Interviewer: The target is a DUF7678 domain-containing protein, or one domain of it: MKIKFTKFEKNDNWVNGLVNDGEFYFEAKLFEEGSIHGINEGRVSKLSISIGDSWTGFKTCITNYDRGWDIKPQTAIAQAVYNEVLDFLENAPKTRFDY

The starting antibody Fv is: VH: EVQLQESGPSLVKPSQTLSLTCSVTGDSVASDDWSWIRKFPGNKLEYMGYIDHEGDTFYHPSLKSRISITRDTSKNQHYLQLSSVTTEDTATYYCANYDSIYWGEGTLVTVSA VL: DIVLTQSPATLSVTPGDSVSLSCRASQSVSFRLHWYQQKSHESPRLLIKYQAKSLSGIPSRFSGSGSGTDFTLSINSVETEDFGMYFCQQEFGSWSTFGGGTKLEIK

Predicted starting complex, target first:
């Protein structure tokens, strides 16, 4: 899968990106260190994944985590996209600062 | 049932430090993240900051130089300190859990010479 | 910061009317907009999370909807207990912000 950020900014814990040039869109709240509220106690405390290149409503949302599961990935494709997006986020640069 | 109660002085002089306590019952302070929110005259709400379950703090950028949020897990309390207050800090102060499910009753703090 | 503009500032209605309260964001907040009710001398109460998800114990006459920058709280058949202030909050920008509120009052 080809995964890239479309938003990744120094002073904002919110990040956005695309999977396969817009087959899926993700939003995440990403920290430098893991926490008990993160997925697998990792760096990602909030994650949504939707079909398409942008948010268009809950009907196209295939994954939603908000310091706990709201919508678990239900299909093999949704699970694969989730696994790849999560791995991409956990390996993202840790050079961000709060000030 | 989780309950939160704010306590502290209702009147603070300019340039002093505002200090508030949030007492938590029905849950452990160590098991959640805890926020402070204030409501100014005229119904303007401001999210001031929070302390997470590991003790890390996150503050509103405009308050960063004068705010401190701390906790004491043995007393099951968390605290707000706001230094160098002015009359513009007059507000009703609320403590809440991070997800905003549980709120204290709020305490009005007036900053007046 | 993302500015949330609520309209109208005051909405005067008779019990039984259906109403809509508007919240507009200065830039997209995705779906991460929440609605609160605050009655006189009470703390804020979370009604709707993520524009459309009602909290447990919230009457079904409250519903949320919206897209990107335009969000609506609807109250179907207002009851006397519903009068008070309503606030929107976004949780998508670099820091969370609230709207200025709409006062729902009896006509």
């Amino acid at each position: 899968m080809k995964i890239k950020f479309t938003k990744f900014e120094k002073n904002d814990n919110w990040v956005n990106g695309l999977v396969n040039d817009g087959e899926f869109y993700f939003e995440a709240k990403l920290f430098e260190e893991g926490s008990i509220h993160g997925i697998n106690e990792g760096r990602v405390s909030k994650l949504s994944i939707s079909i398409g290149d942008s948010w268009t409503g809950f009907k196209t949302c295939i994954t939603n985590y908000d310091r706990g599961w709201d919508i678990k990935p239900q299909t093999a494709i949704a699970q694969a996209v989730y696994n790849e997006v999560l791995d991409f986020l956990e390996n993202a640069p840790k050079t961000r600062f709060d000030y | 049932e989780v309950q939160l109660q704010e306590s502290g002085p209702s009147l603070v002089k300019p340039s002093q430090t505002l200090s508030l306590t949030c007492s938590v019952t029905g849950d452990s302070v160590a098991s959640d993240d805890w926020s402070w929110i204030r409501k100014f005259p005229g119904n303007k709400l401001e999210y001031m900051g929070y302390i997470d379950h590991e003790g890390d703090t996150f503050y509103h950028p405009s308050l960063k130089s004068r705010i401190s949020i701390t906790r004491d897990t043995s007393k099951n309390q968390h605290y707000l300190q706001l230094s160098s207050v002015t009359t513009e800090d007059t507000a009703t102060y609320y403590c809440a859990n991070y997800d905003s499910i549980y709120w204290g009753e709020g305490t009005l703090v007036t900053v007046s010479a | 910061d993302i500015v949330l503009t609520q309209s109208p500032a005051t909405l005067s209605v008779t019990p039984g009317d259906s109403v809509s309260l508007s919240c507009r964001a200065s830039q997209s907040v995705s779906f991460r907009l929440h609605w609160y009710q605050q009655k006189s001398h009470e703390s804020p109460r979370l009604l709707i999370k993520y524009q459309a998800k009602s909290l447990s114990g919230i009457p079904s006459r409250f519903s949320g909807s919206g897209s990107g920058t335009d969000f609506t709280l609807s109250i179907n058949s207002v009851e006397t207990e519903d009068f008070g202030m309503y606030f929107c909050q976004q949780e998508f920008g670099s820091w969370s912000t609230f709207g200025g509120g709409t006062k729902l009052e009896i006509k």

Where does it sit?

Designer: Across a sheet and its loops, where aromatic residues such as Trp14, Phe31 and Trp55 mix with charged ones such as Glu27, Lys29 and Arg67. Numbering is sequential along each chain; antibody residues carry VH or VL, and the rest are the target's. The structures are modeled, so every effect on binding is a prediction.

Interviewer: The first round makes VL Tyr50Trp, Lys53His, Glu91Trp and Phe92Ile. What happens?

Designer: It is predicted to bind far worse than the start. No reliable pose emerges, so I can only infer why. VL Lys53 and VL Glu91 lose the charges that pair with target Asp70 and Lys46, and VL Tyr50 loses its hydroxyl beside Asp66.

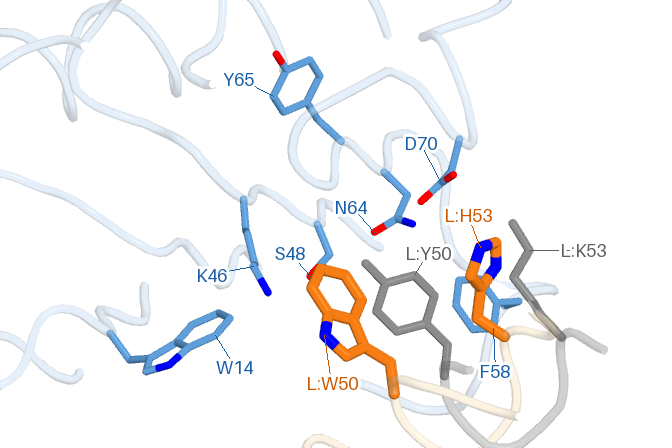
VL Tyr50Trp and Lys53His near target Lys46, Phe58 and Asp70, with old side chains gray, new ones orange and target residues blue. Only one of the repeated predictions is pictured each time, with dashes for its possible hydrogen bonds; the text follows the consensus of the predictions, so the two can differ.

Interviewer: What about VH Tyr98Leu with VL Arg32Lys, Phe92Asn and Ser94Asp?

Designer: Predicted binding is far worse, and the placement is uncertain. Leucine cannot reproduce VH Tyr98's hydrogen bond to target Lys29. Lysine keeps VL Arg32's charge but lacks the flat, branched tip suited to meeting Trp14, Glu27 and Ser48 together. The start stays.

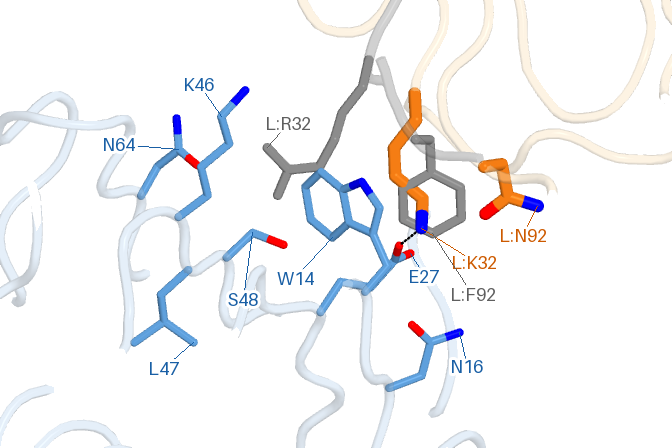
VL Arg32Lys and Phe92Asn with target Trp14, Glu27 and Ser48.

Interviewer: And VL Phe92Tyr with Gly93Asn?

Designer: That pair is predicted to bind better and becomes the current lead. In CDR-L3, the ring moves from target Trp14 and Glu27 to lie against Lys7, while VL Asn93 only grazes Asp12 and Trp14. VH CDR-H2 gains packing on target Phe31, though VL Glu91 loses its salt bridge to Lys46. The benefit may come from the whole interface resettling.

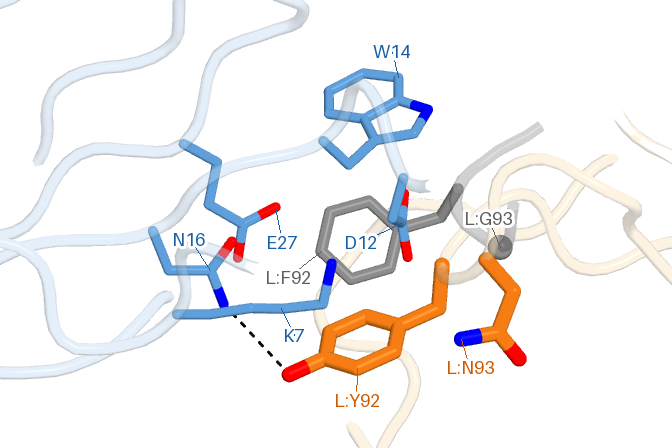
VL Phe92Tyr and Gly93Asn with target Lys7, Asp12 and Trp14.

Interviewer: Next come VH Asp32Leu and Asp99Glu, with VL Glu91Asp and Tyr92Phe.

Designer: The prediction is far worse binding than the current lead, without a dependable pose. Leucine removes VH Asp32's salt bridge to target Arg67. The acid swaps preserve charge but change reach, which could matter where VH Asp99 bridges Lys46 and Arg67.

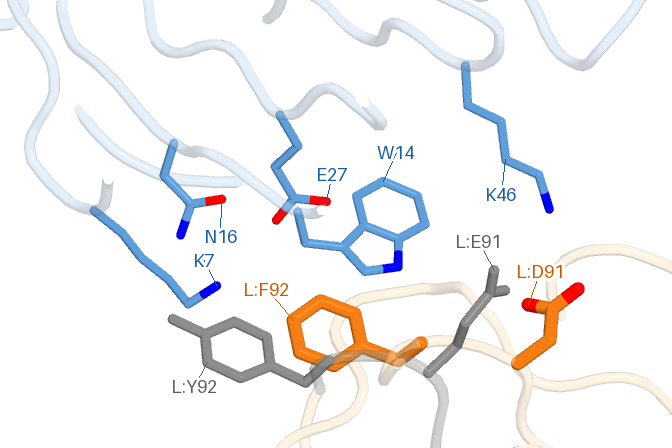
VL Tyr92Phe and Glu91Asp with target Lys7, Trp14 and Lys46.

Interviewer: How do VH Glu54Arg and VL Ser30Val fare?

Designer: They are predicted to bind far worse. VH Glu54 lies near target Glu32 and Glu33, so arginine looks attractive, but it might disturb the hydrogen bonds to their backbone. Valine also gives up VL Ser30's hydrogen bond to Glu27. With no trustworthy pose, either could be responsible.

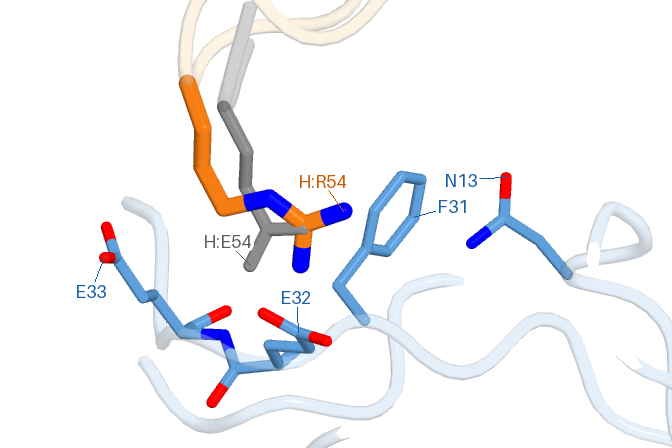
VH Glu54Arg, laid onto the earlier design's pose, beside target Phe31, Glu32 and Glu33.

Interviewer: Then VH Asp99Leu with VL Arg32Asn, Tyr50Gln and Lys53Leu?

Designer: Far worse predicted binding, and the complex is poorly defined. These mutations remove the charges facing target Lys46, Arg67, Glu27 and Asp70, along with a ring that rests on Asp66. Neutral replacements probably leave those partners unsatisfied.

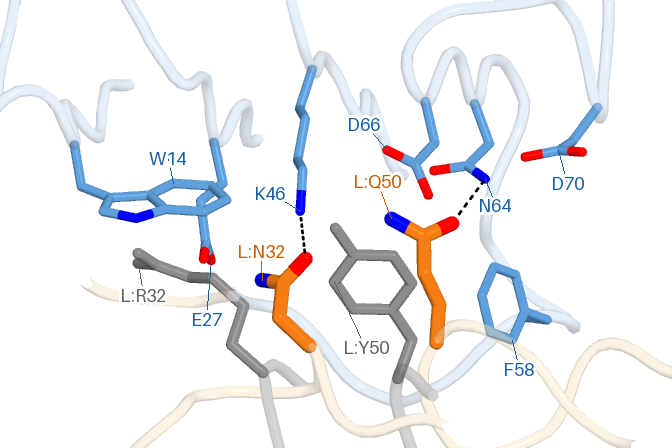
VL Tyr50Gln and Arg32Asn with target Trp14, Glu27, Lys46 and Asp66.

Interviewer: What do VH Phe58Leu and VL Ser94Ile do?

Designer: This variant is predicted to bind worse. VH residue 58 leaves target Asn11 and Asn13 for Tyr99. VL Ser94's hydrogen bonds with Asp12 and the Asn13 backbone give way to isoleucine packing on Asn13 and Phe97. Greasy contact seems a poor exchange on this polar loop, even with some polar bonds regained elsewhere.

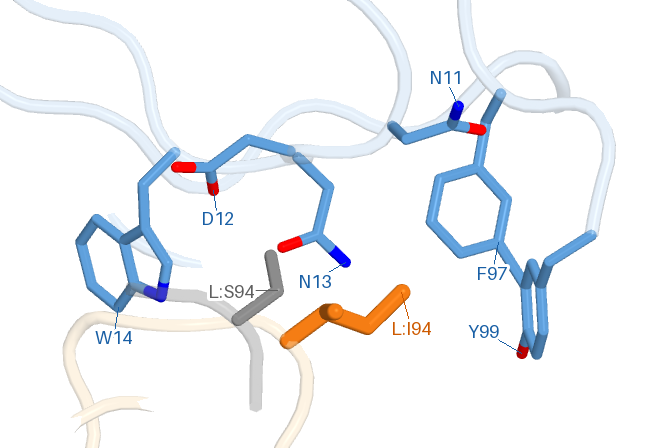
VL Ser94Ile with target Asp12, Asn13 and Phe97.

Interviewer: And VH Glu54Ser with VL Arg32Gln?

Designer: Binding is predicted to be far worse. Serine keeps a hydrogen bond to the target's Glu33 backbone but loses Phe31 and Glu32. Glutamine still touches Trp14, yet loses the Glu27 salt bridge and Asn16 hydrogen bond. I suspect the missing positive charge, though the pair cannot isolate it.

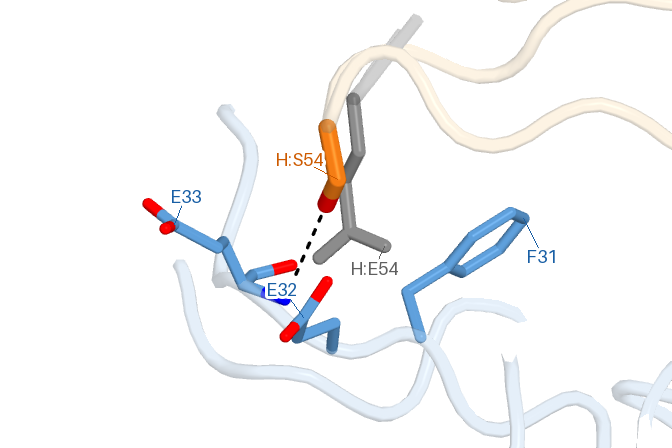
VH Glu54Ser with target Phe31, Glu32 and Glu33.

Interviewer: The next round has VH Ser31Asn, Asp32Trp and Phe58His, plus VL Tyr92His.

Designer: It is predicted to bind far worse. VH residue 31 keeps its backbone hydrogen bond to target His37, but VH Trp32 trades the Arg67 salt bridge for packing on His37. Both new histidines make only glancing contact, whereas the old rings sit against Asn11, Asn13 and Lys7.

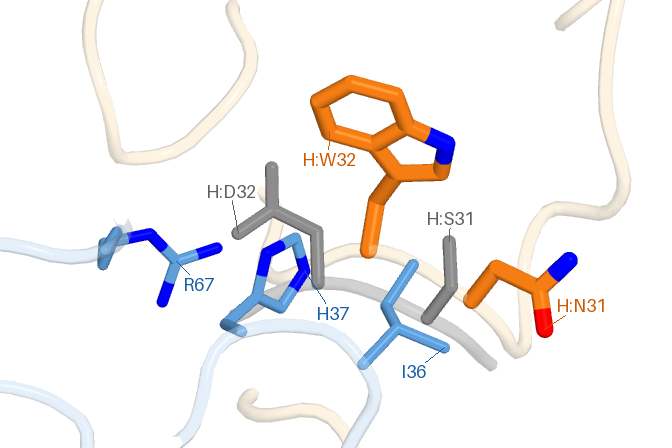
VH Ser31Asn and Asp32Trp with target Ile36, His37 and Arg67.

Interviewer: What about VH Ser31Ala with VL Ser30Asp, Lys49Phe and Lys53Leu?

Designer: Predicted binding is far worse, with no convincing pose. The VL lysines pair with target Asp66 and Asp70, and VL Asp30 would put an acid beside Glu27. Lost attraction and added repulsion are plausible causes.

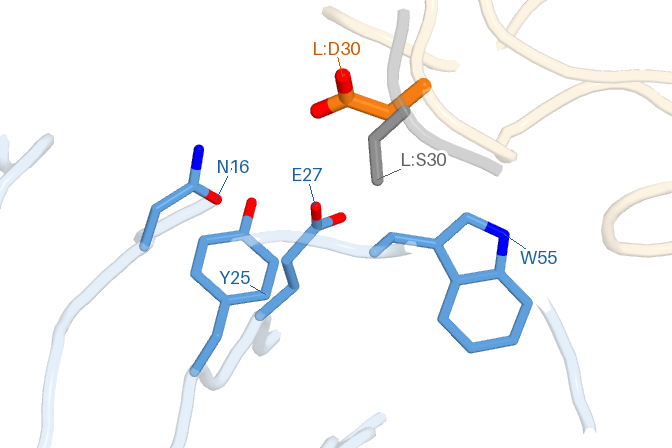
VL Ser30Asp with target Tyr25, Glu27 and Trp55.

Interviewer: And VH His53Tyr with Phe58Asn?

Designer: These are predicted to bind worse. The tyrosine keeps the packing on target Phe31 and Ser35 and adds a hydrogen bond to the Glu33 backbone. But VH Asn58 hardly reaches Asn11, and hydrogen bonds from VH Tyr98 to Lys29 and VL Ser94's backbone to Asp12 disappear. Those losses may outweigh the gain.

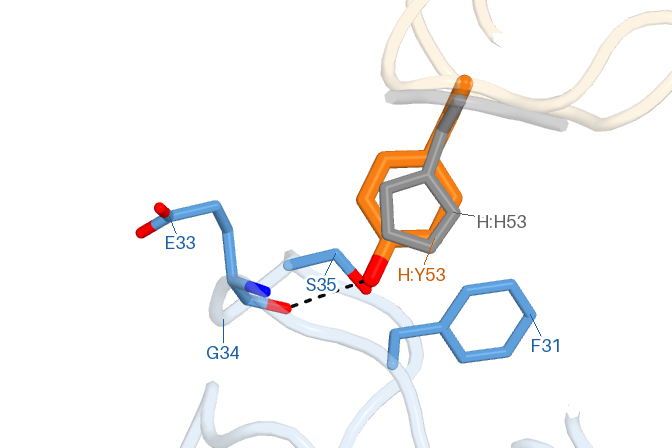
VH His53Tyr with target Phe31, Glu33 and Ser35.

Interviewer: Next, VH Asp33Glu and VL Ala52Glu?

Designer: This design is predicted to bind far better and becomes the current lead. In CDR-H1, VH Asp33 only brushes target Lys29, Phe31 and Arg67. Glutamate, one carbon longer, forms salt bridges with both basic residues and packs on Phe31. VL Glu52 settles against target Phe58, and VL Gln51 gains a hydrogen bond to Trp55. Extra reach plausibly helps at both sites.

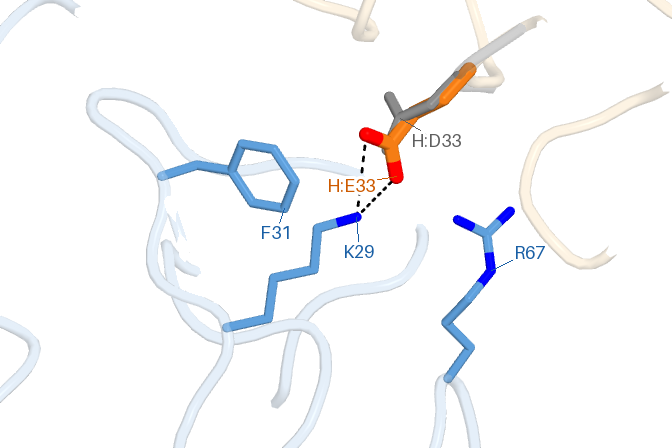
VH Asp33Glu with target Lys29, Phe31 and Arg67.

Interviewer: What happens with VH Phe58Leu and VL Arg32Gln together?

Designer: Against the new lead, they are predicted to bind far worse. Leucine only skims the target's Asn11 to Asn13 loop, and glutamine again loses Glu27 and Asn16. Both rounds containing VL Arg32Gln fall steeply, which strengthens my suspicion about that arginine.

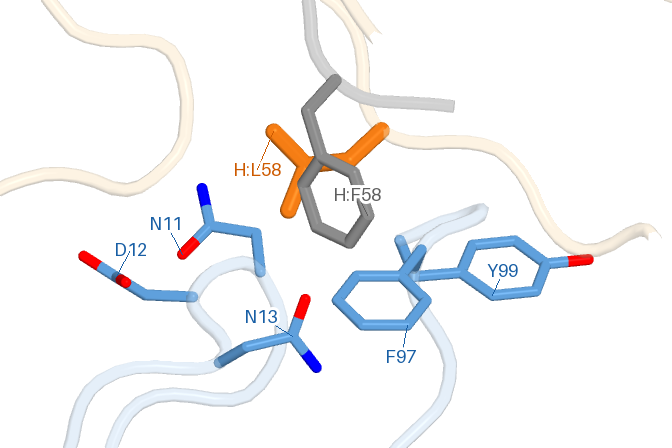
VH Phe58Leu with target Asn11, Asp12 and Asn13.

Interviewer: Then VH Ser31Tyr, Glu54Ala and Asp56Ser, with VL Ser96Lys?

Designer: The set is predicted to bind better and takes over as the current lead. VH Tyr31 adds packing on target Ile36 while keeping the backbone bond to His37. Removing the CDR-H2 acids likely eases repulsion from Glu32, although it costs VH Glu54's hydrogen bonds and VH Asp56's salt bridge to Arg96. VH His53 now bonds to the Glu33 and Gly34 backbone. VL Lys96 has no lasting target contact, so its role is unexplained.

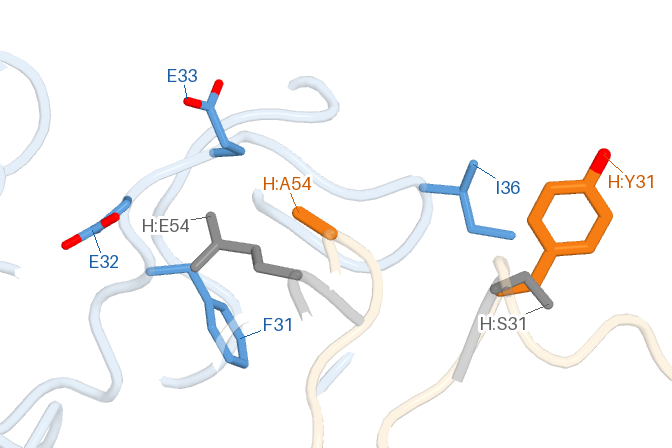
VH Glu54Ala and Ser31Tyr with target Glu32, Glu33 and Ile36.

Interviewer: How about VH His53Trp and VL Lys53Phe?

Designer: Far worse binding is predicted. Tryptophan reaches target His37 and hydrogen-bonds to Ser35, but abandons the Glu33 and Gly34 backbone. Phenylalanine keeps contact with target Phe58 while losing the Asp70 salt bridge. The larger rings apparently cannot make up for those polar interactions.

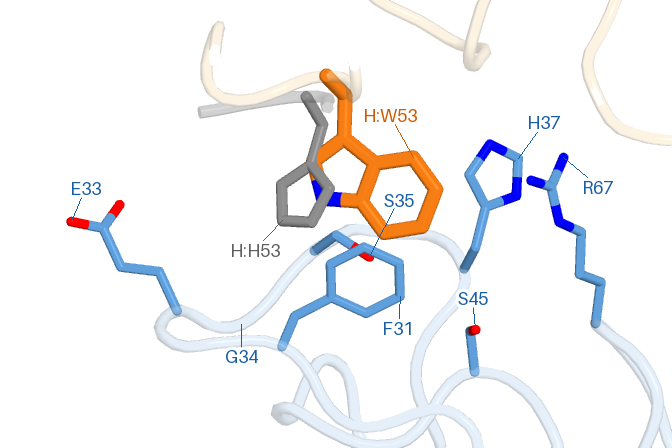
VH His53Trp with target Glu33, Gly34, Ser35 and His37.

Interviewer: And VH Ser56Trp with VL Phe31Leu, Tyr92Asn and Trp95Tyr?

Designer: That combination is predicted to bind worse. VH Trp56 adds packing on target Glu32 and Tyr99, but the smaller VL residues give ground. VL Leu31 loses Ser48, and VL Tyr95 loses Asp12. VL Asn92 has just a backbone bond to Lys7, replacing ring packing there and a hydrogen bond to Asn16.

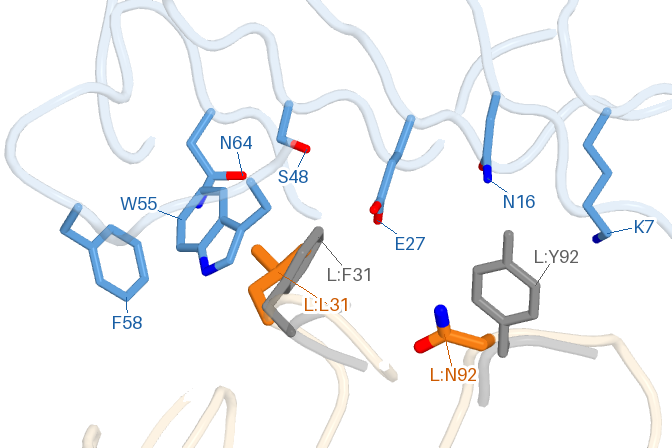
VL Phe31Leu and Tyr92Asn with target Lys7, Asn16, Ser48 and Trp55.

Interviewer: Which design comes out best overall?

Designer: The round fourteen lead, predicted to bind far better than the start, with a confidently modeled interface. It carries VH Ser31Tyr, Asp33Glu, Glu54Ala and Asp56Ser, plus VL Phe92Tyr, Gly93Asn, Ala52Glu and Ser96Lys.

Its sequence is: VH: EVQLQESGPSLVKPSQTLSLTCSVTGDSVAYDEWSWIRKFPGNKLEYMGYIDHAGSTFYHPSLKSRISITRDTSKNQHYLQLSSVTTEDTATYYCANYDSIYWGEGTLVTVSA VL: DIVLTQSPATLSVTPGDSVSLSCRASQSVSFRLHWYQQKSHESPRLLIKYQEKSLSGIPSRFSGSGSGTDFTLSINSVETEDFGMYFCQQEYNSWKTFGGGTKLEIK

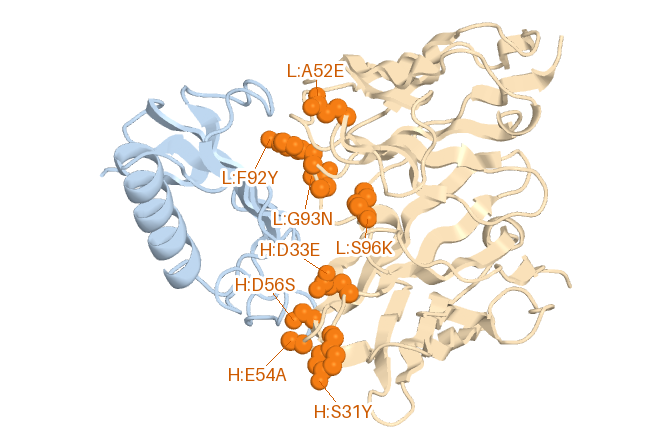
The final complex, with the target pale blue, the binder pale orange and side chains that differ from the start as orange spheres.

Interviewer: So what does this target want from a binder?

Designer: Mutations always come in groups here, so each preference is an inference. The predictions favor matched charges with enough reach: acids at VH 32, 33 and 99 facing target Lys29, Lys46 and Arg67, with glutamate at VH 33. They favor arginine at VL 32 for Glu27, and lysines at VL 49 and 53 for Asp66 and Asp70.

Around those, they favor aromatic rings at VH 31 against Ile36, VH 58 against Asn11 and Asn13, VL 31 against Trp55 and VL 92 against Lys7. Histidine at VH 53 and serines at VL 30 and 94 supply hydrogen bonds. Small neutral residues at VH 54 and 56 appear to suit the acidic Glu32 loop in the final design. The predictions argue against shrinking the contact rings, neutralizing the central salt bridges, or trading well-placed polar groups for hydrophobic bulk.